The target is a bacterial mandelate racemase/muconate lactonizing enzyme C-terminal domain-containing protein.

Target sequence: MRDQLDGWATAGFTAVKIKVGEDHGARLARDTSRVRQARAALGPHIDLFVDANGAYGAQQAINWWRNLHDSGAQVTWFEEPVSSDDLAGLARVRDAVGADVTAGEYGYDLTYFGRMLAAEAVDCLQVDVTRCGGITEWLRIAAVAASRHLDVSGHCAPHAHAAVAAATPNLRHLEWFHDHTRIESLLFDGATEAVNGTLTLTDAPGNGLTLRRHRAEQFRVS

Starting minibinder sequence: MTTYDIPDEGTLLLESDDMPELLRAVRESVRRLRARGANVVVTVFPARDALYATITDLNALRRRR

The two are predicted to dock like this:
Amino acid sequence: MRDQLDGWATAGFTAVKIKVGEDHGARLARDTSRVRQARAALGPHIDLFVDANGAYGAQQAINWWRNLHDSGAQVTWFEEPVSSDDLAGLARVRDAVGADVTAGEYGYDLTYFGRMLAAEAVDCLQVDVTRCGGITEWLRIAAVAASRHLDVSGHCAPHAHAAVAAATPNLRHLEWFHDHTRIESLLFDGATEAVNGTLTLTDAPGNGLTLRRHRAEQFRVS
Amino acid sequence: MTTYDIPDEGTLLLESDDMPELLRAVRESVRRLRARGANVVVTVFPARDALYATITDLNALRRRR
Repeated sequence: MRDQLDGWATAGFTAVKIKVGEDHGARLARDTSRVRQARAALGPHIDLFVDANGAYGAQQAINWWRNLHDSGAQVTWFEEPVSSDDLAGLARVRDAVGADVTAGEYGYDLTYFGRMLAAEAVDCLQVDVTRCGGITEWLRIAAVAASRHLDVSGHCAPHAHAAVAAATPNLRHLEWFHDHTRIESLLFDGATEAVNGTLTLTDAPGNGLTLRRHRAEQFRVS
Repeated sequence: MTTYDIPDEGTLLLESDDMPELLRAVRESVRRLRARGANVVVTVFPARDALYATITDLNALRRRR
């Protein structure tokens, strides 16, 4: 019986993270439906994480999570429910929801993370090893988080992954760097492009992406 | 469901209107790749017209470089 229920664990999954906050948070019903469908497909034993990439306002995120929780989805990790610049909003969401709240991947230095910790804004820091100043600064950030009994999570380049993991006693999750920008630029309209080091954001519906079907067709295999 | 294989990026792109269908396809693809010793990264995201998942074989991407 347990083996039949654990097909995802047999495939090597312990958690799945899905992106939410479609159309800058304008599609809450679709976000809810997608998370519920994901829980149904994953069964009850796989951890389910959501990442809004700062798409919601604080009260919106709280209301949305409560509706989701009442539906039985069992989301345990709510990444960047509001902008990481909104430390007070992060703290409000953290206080009101049952999931761990995380943010911080855009932080550049220890001072920023110190403000996040002082605001009690998160249950776990989310830190990009490269953006925060490299492995040395990562270790300083992790030590400060540990002093408050908090874990760090984040992502780093594949070549640094083993060293970061071995050096960080309070590590919760360490993701590989993913190269979504090249896939988005190649196959989707609405992708954000850098122009002289400045990104131009679009207001297009849905995460701003639409598949370029004429270009994608050459890669189609089914 | 539609599948795209982008070998220069070591990536499969899966497209579906149905989240359970998409996730089942992700599970099968990951199982196959891991059986061959691949390290994979998976992202599931909504877009305007459909749901998508990317499955990137980091070993294949490293060999491309």

Every structure and binding outcome described here is a prediction from a modeled interface, not a measurement.

## Mutant 1: P46A

Per the model, P46A probably makes little difference to recognition of the target. The mutation replaces a rigid proline in the binder's third strand with a small, less constrained residue. Neither the starting design nor the mutant can be placed reliably on the target, so there are no contacts to compare. The starting design remains the parent sequence.

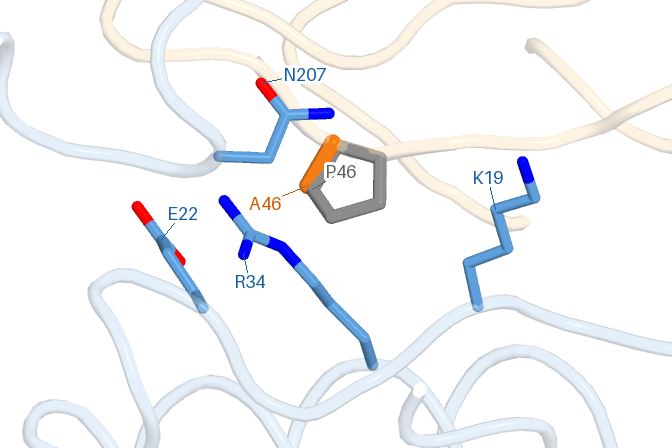
P46A near target Lys19, Glu22 and Arg34, with the old side chain in gray, the new one in orange and target residues in blue. The close-ups each come from a single predicted structure, whose polar contacts are dashed; a bond that most other predictions lack is treated as absent in the text.

## Mutant 2: M19E

Consider M19E, which is predicted to improve binding greatly. With methionine at this position in its first helix, the binder has no dependable placement. With glutamate it docks, and Glu19 lies against target Arg34 and forms a salt bridge with it. Pairing opposite charges plausibly supplies an anchor that neutral methionine cannot. This mutant becomes the parent sequence.

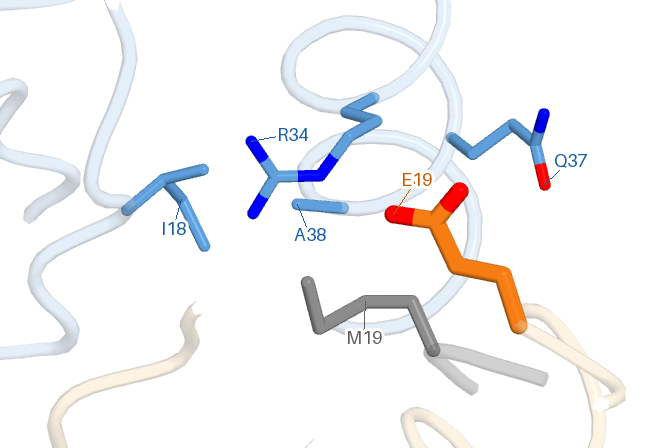
M19E with target Ile18, Arg34, Gln37 and Ala38.

## Mutant 3: F45W

The modeled interaction made by the F45W mutant loses strength against the parent sequence. Phe45, in the binder's third strand, nestles among target Lys19, His180, Phe188 and Leu209. Tryptophan keeps the first three but loses Leu209, and binder Val30 parts from target Thr14. The site appears to fit a single ring better than the broader indole, and Phe45 stays.

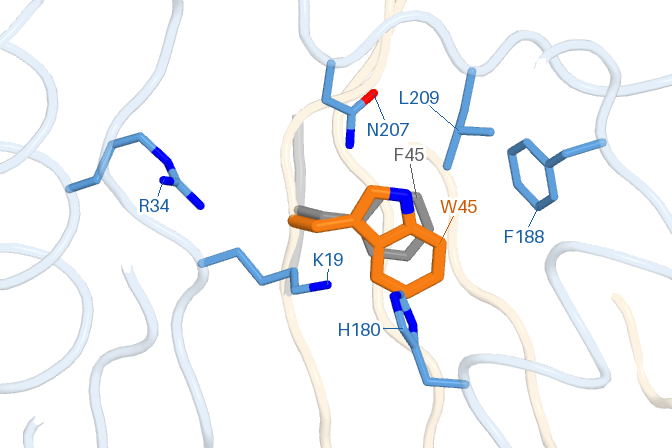
F45W among target Lys19, His180, Phe188 and Leu209.

## Mutant 4: N39E and V41F

Taken together, N39E and V41F place the binder above the parent sequence in predicted binding. Val41, in the third strand, only grazes target Phe13 and Ala15, whereas the larger Phe41 rests against Ala15, Lys17 and Trp176. In the preceding loop, Asn39 contacts target Phe13 and hydrogen-bonds to its backbone. Glu39 gives this up and sits near the like charge of target Glu175.

Elsewhere, binder Leu58 and Arg62 engage Glu175, the latter through a salt bridge, while Val30 loses target Thr14. Fuller packing by the ring is a plausible source of the gain, but neither mutation is tested alone. Both enter the parent sequence.

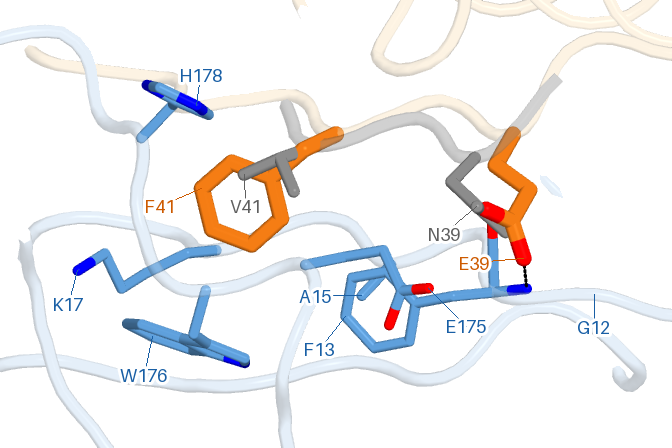
N39E and V41F near target Phe13, Ala15, Lys17, Glu175 and Trp176.

## Mutant 5: Y4Q

Y4Q is expected to leave the design about as good a binder as before. Tyr4, in the first strand, lies across target Leu211, Ala216, Phe219 and Arg220, while Gln4 finds no lasting partner. The binder shifts: its Thr2 and Thr3 release target Arg220 and Val221, its Met1 meets His214, and its Thr11 contacts Leu209 and pairs with the Thr210 backbone. These new contacts may offset the lost ones. The parent sequence keeps Tyr4.

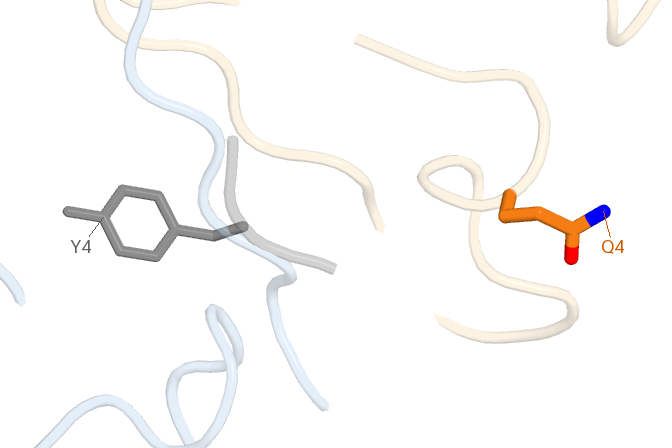
Y4Q, with the old binder laid onto the new pose and no target residue close enough to draw.

## Mutant 6: V40P

Per the model, V40P probably impairs recognition of the target severely. Val40, in the third strand, makes backbone hydrogen bonds with target Phe13 and Ala15, whereas Pro40 merely brushes that segment. Proline has no amide hydrogen to donate, which likely breaks the strand pairing. Binder Glu19 and Leu23 also lose target Gln37, and new contacts elsewhere do not compensate. Val40 is retained.

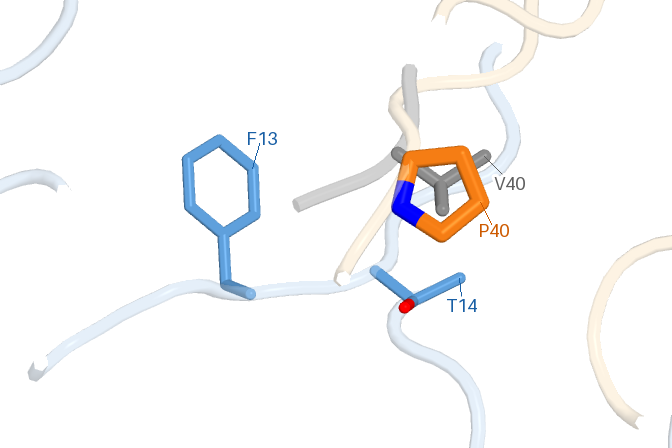
V40P beside target Phe13 and Thr14.

## Mutant 7: V30T

Consider V30T, which worsens predicted binding. At this position in the first helix, valine and threonine alike make only glancing contact with target Thr14. Farther away, target Trp176 trades binder Phe41 for Leu61 and Arg62, while binder Glu9 and Phe45 lose packing with target Arg182 and His180, respectively. The local contacts do not explain the decline, though a hydroxyl in place of a methyl may disturb the binder's own packing. Val30 stays.

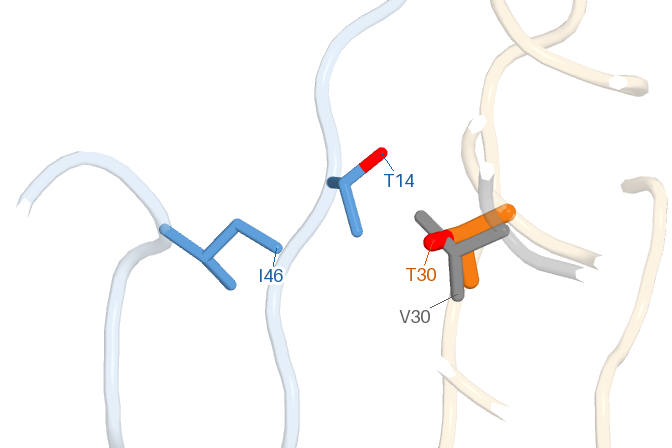
V30T with target Thr14 and Ile46.

## Mutant 8: L23M

The interaction computed for the L23M mutant is far weaker than that of the parent sequence. Leu23, in the first helix, meets the target helix at Gln37, Ala38 and Ala41. Met23 reaches farther along it, exchanging Gln37 for Leu42. Binder Phe41, Thr43 and Val44 also lose contacts with target Trp176, His180 and Arg34, respectively. A flexible, unbranched chain may seat the helix less well, with effects that spread to the third strand. The mutation is dropped.

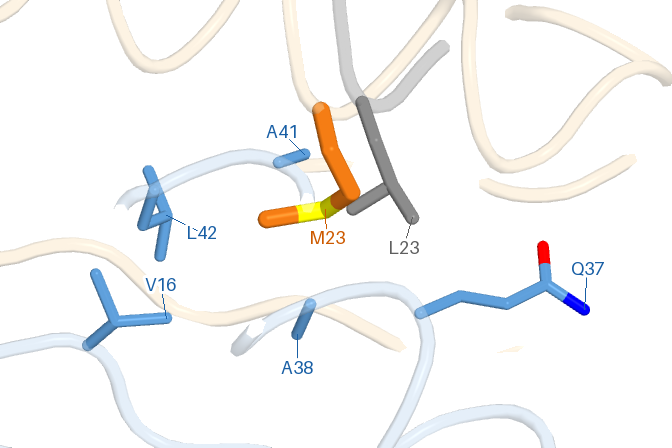
L23M facing target Gln37, Ala38, Ala41 and Leu42.

## Mutant 9: D5V

Modeling D5V against the target places it level with the parent sequence. In the first strand, aspartate and valine both pair with the backbone of target Phe219 and lean against Val221. The position seems to work mainly through its backbone, so exchanging a charge for a hydrophobic group matters little. Asp5 remains.

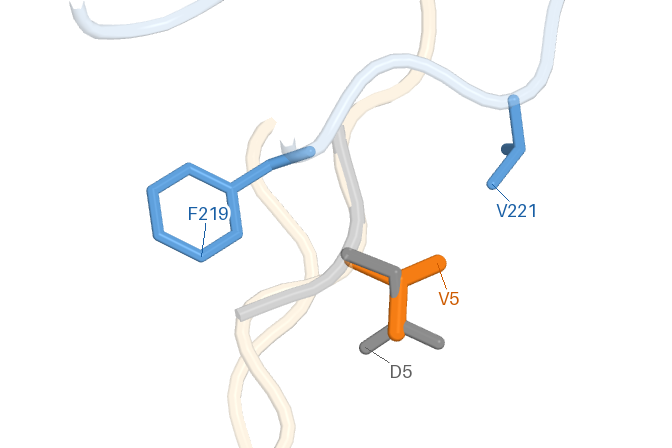
D5V alongside target Phe219 and Val221.

## Mutant 10: L61Y

L61Y leaves the binder's predicted affinity about where it was. Leu61, in the second helix, touches target His178, while the longer tyrosine lies against Glu175 instead. Binder Arg27 and Leu58 pick up target Leu42 and Phe13, respectively. This surface apparently accepts either side chain, with no net benefit from the rearrangement. The parent sequence is unchanged.

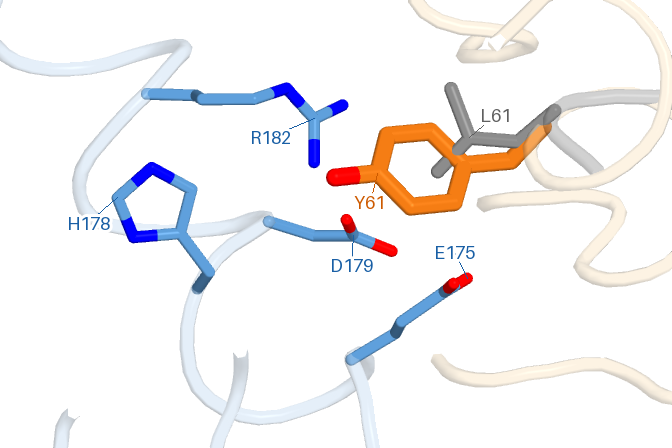
L61Y near target Glu175, His178, Asp179 and Arg182.

## Mutant 11: P20L

Per the model, P20L probably impairs recognition of the target. Neither residue does more than skim target Gln37, but the neighboring binder Glu19 loses its hydrogen bond and packing with Gln37, and Phe41 loses target Trp176. Proline often suits the first turn of a helix, and here it may help shape the helix that presents Glu19. Pro20 is kept.

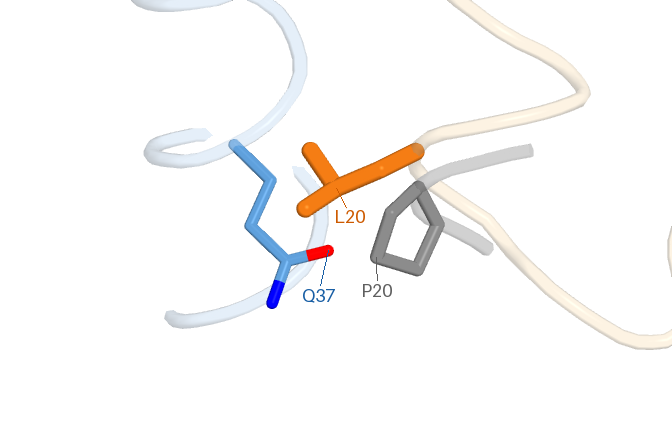
P20L next to target Gln37.

## Mutant 12: E9I and V44F

Consider the pair E9I and V44F, which sharply worsens predicted binding. In the parent sequence, the loop residue Glu9 contacts target Arg182 and Ile183 and forms a salt bridge with the arginine. Val44, in the third strand, pairs with the backbone of target Lys17 and Lys19, touches Ile18 and accepts a backbone hydrogen bond from Arg34.

The mutant can no longer be docked with confidence. Isoleucine cannot make the salt bridge, and phenylalanine may crowd the paired strands, but their effects cannot be separated. Neither is carried forward.

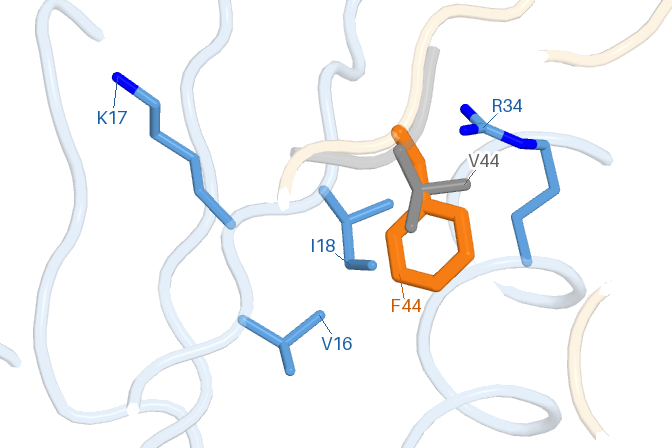
V44F near target Val16, Lys17, Ile18 and Arg34, with the mutant laid onto the parent's pose.

## Mutant 13: F41Y

The modeled interaction made by the F41Y mutant roughly keeps the strength of the parent sequence. Tyrosine preserves the ring's contacts with target Ala15 and Lys17, exchanges Trp176 for Phe13, Glu175 and Asp179, and hydrogen-bonds to Lys17. Against this, binder Phe45 loses target His180, and the bridge from binder Arg62 to Glu175 opens. Gains and losses seem to cancel, suggesting that either ring serves. Phe41 stays.

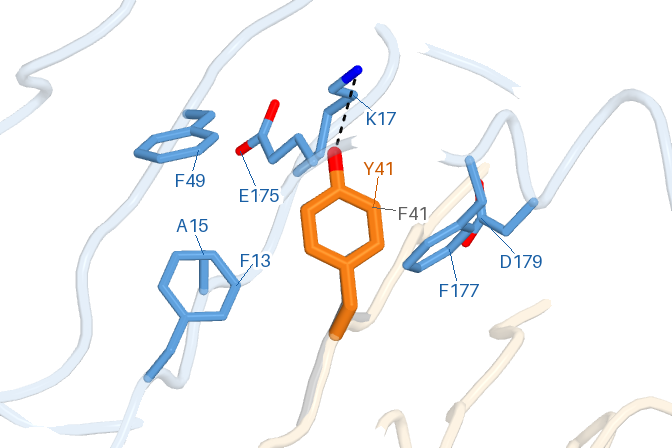
F41Y among target Phe13, Ala15, Lys17, Glu175 and Asp179.

## Mutant 14: V42M

Modeling V42M against the target places it far below the parent sequence. Val42, in the third strand, forms backbone hydrogen bonds with target Ala15 and Lys17 and rests against Val16. With methionine, the model finds no trustworthy binding position. Compact, beta-branched valine favors strand geometry, and a longer chain may not fit where the two proteins meet so closely. Val42 is retained.

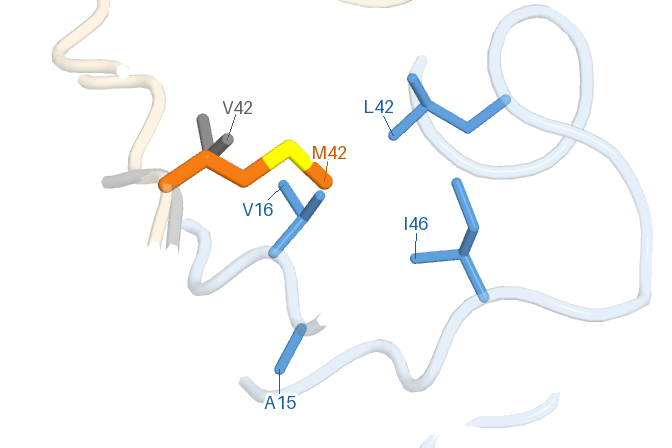
V42M near target Ala15, Val16, Leu42 and Ile46, with the mutant laid onto the parent's pose.

## Mutant 15: L51D

L51D is expected to leave the design an equally good binder. Leu51, in the fourth strand, lies just within reach of target Arg30 and Arg34, and aspartate forms a salt bridge with Arg30. Binder Phe41 and Leu58 gain target Phe177 and Phe13, respectively, but Glu19 lets go of Gln37. The new bridge may be offset by that loss or by the cost of stripping water from the charges. Leu51 remains.

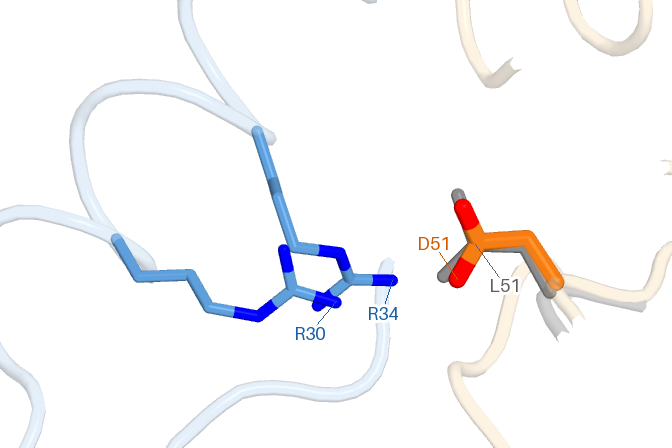
L51D facing target Arg30 and Arg34.

## Mutant 16: L23F

Per the model, L23F probably enhances recognition of the target. Phe23 keeps leucine's contacts with target Gln37 and Ala38 and exchanges Ala41 for Arg34. Binder Arg27 takes over Ala41, while Leu51 and Leu58 settle against target Arg34 and Phe13, respectively. Some contacts lapse, including those of binder Phe41 with Trp176 and Val44 with Arg34.

A rigid, flat ring may cover this part of the target helix better than leucine, and unlike methionine it stays with Gln37 and extends toward Arg34. The mutant becomes the parent sequence.

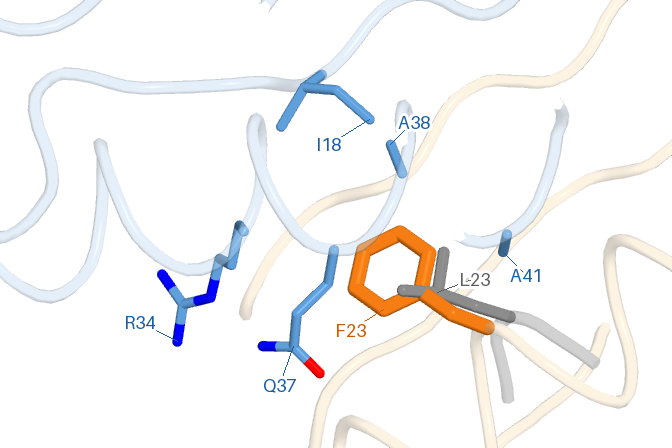
L23F with target Arg34, Gln37, Ala38 and Ala41.

## Mutant 17: E19F

Consider E19F, which is predicted to weaken binding drastically. Binder Glu19 lies against target Arg34, forms a salt bridge with it and hydrogen-bonds to Gln37. Phenylalanine can make neither polar interaction, and the complex loses its well-defined arrangement. Methionine also gives no reliable placement in the starting design, so this site appears to need the carboxylate more than hydrophobic bulk. Glu19 stays.

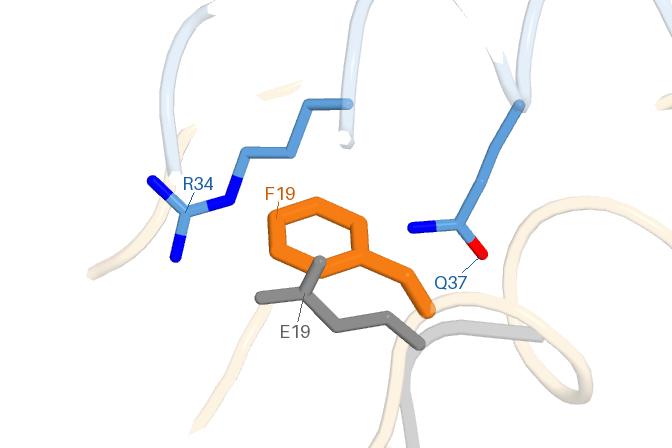
E19F near target Arg34 and Gln37, with the mutant laid onto the parent's pose.

## What the target asks of a binder

The best design overall is mutant 16, which carries M19E, L23F, N39E and V41F. Its interface is modeled with confidence, and its predicted binding far exceeds that of the starting design.

Final sequence: MTTYDIPDEGTLLLESDDEPELFRAVRESVRRLRARGAEVFVTVFPARDALYATITDLNALRRRR

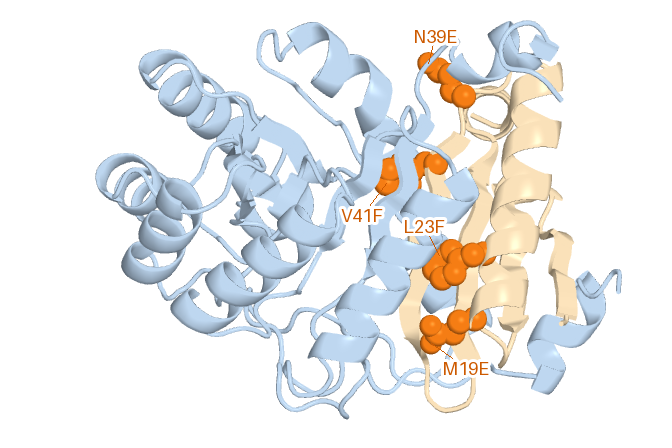
The final complex, with the target in pale blue, the binder in pale orange and the side chains that differ from the start as orange spheres.

The predictions favor a binder that pairs its backbone with the target's Phe13 to Lys19 segment, here through Val40, Val42 and Val44. Valine suits these positions, and the ones between and beyond them suit single aromatic rings: phenylalanine or tyrosine at 41, over target Ala15 and Lys17, and phenylalanine at 45, against His180, Phe188 and Leu209. Against the target helix, the predictions favor glutamate at binder position 19 for Arg34 and Gln37, with phenylalanine at 23 covering Arg34, Gln37 and Ala38.

Binder Pro20 and Val30 are worth keeping despite their scant contact with the target. Glu9, bridged to target Arg182, is also prudent to keep, though it is never changed alone. Positions 4, 5, 51 and 61 tolerate the substitutions tried without benefiting from them.

The changes to avoid, by these predictions, are proline at 40, methionine at 23 or 42, tryptophan at 45, the combination of Ile9 and Phe44, and a hydrophobic residue in place of Glu19.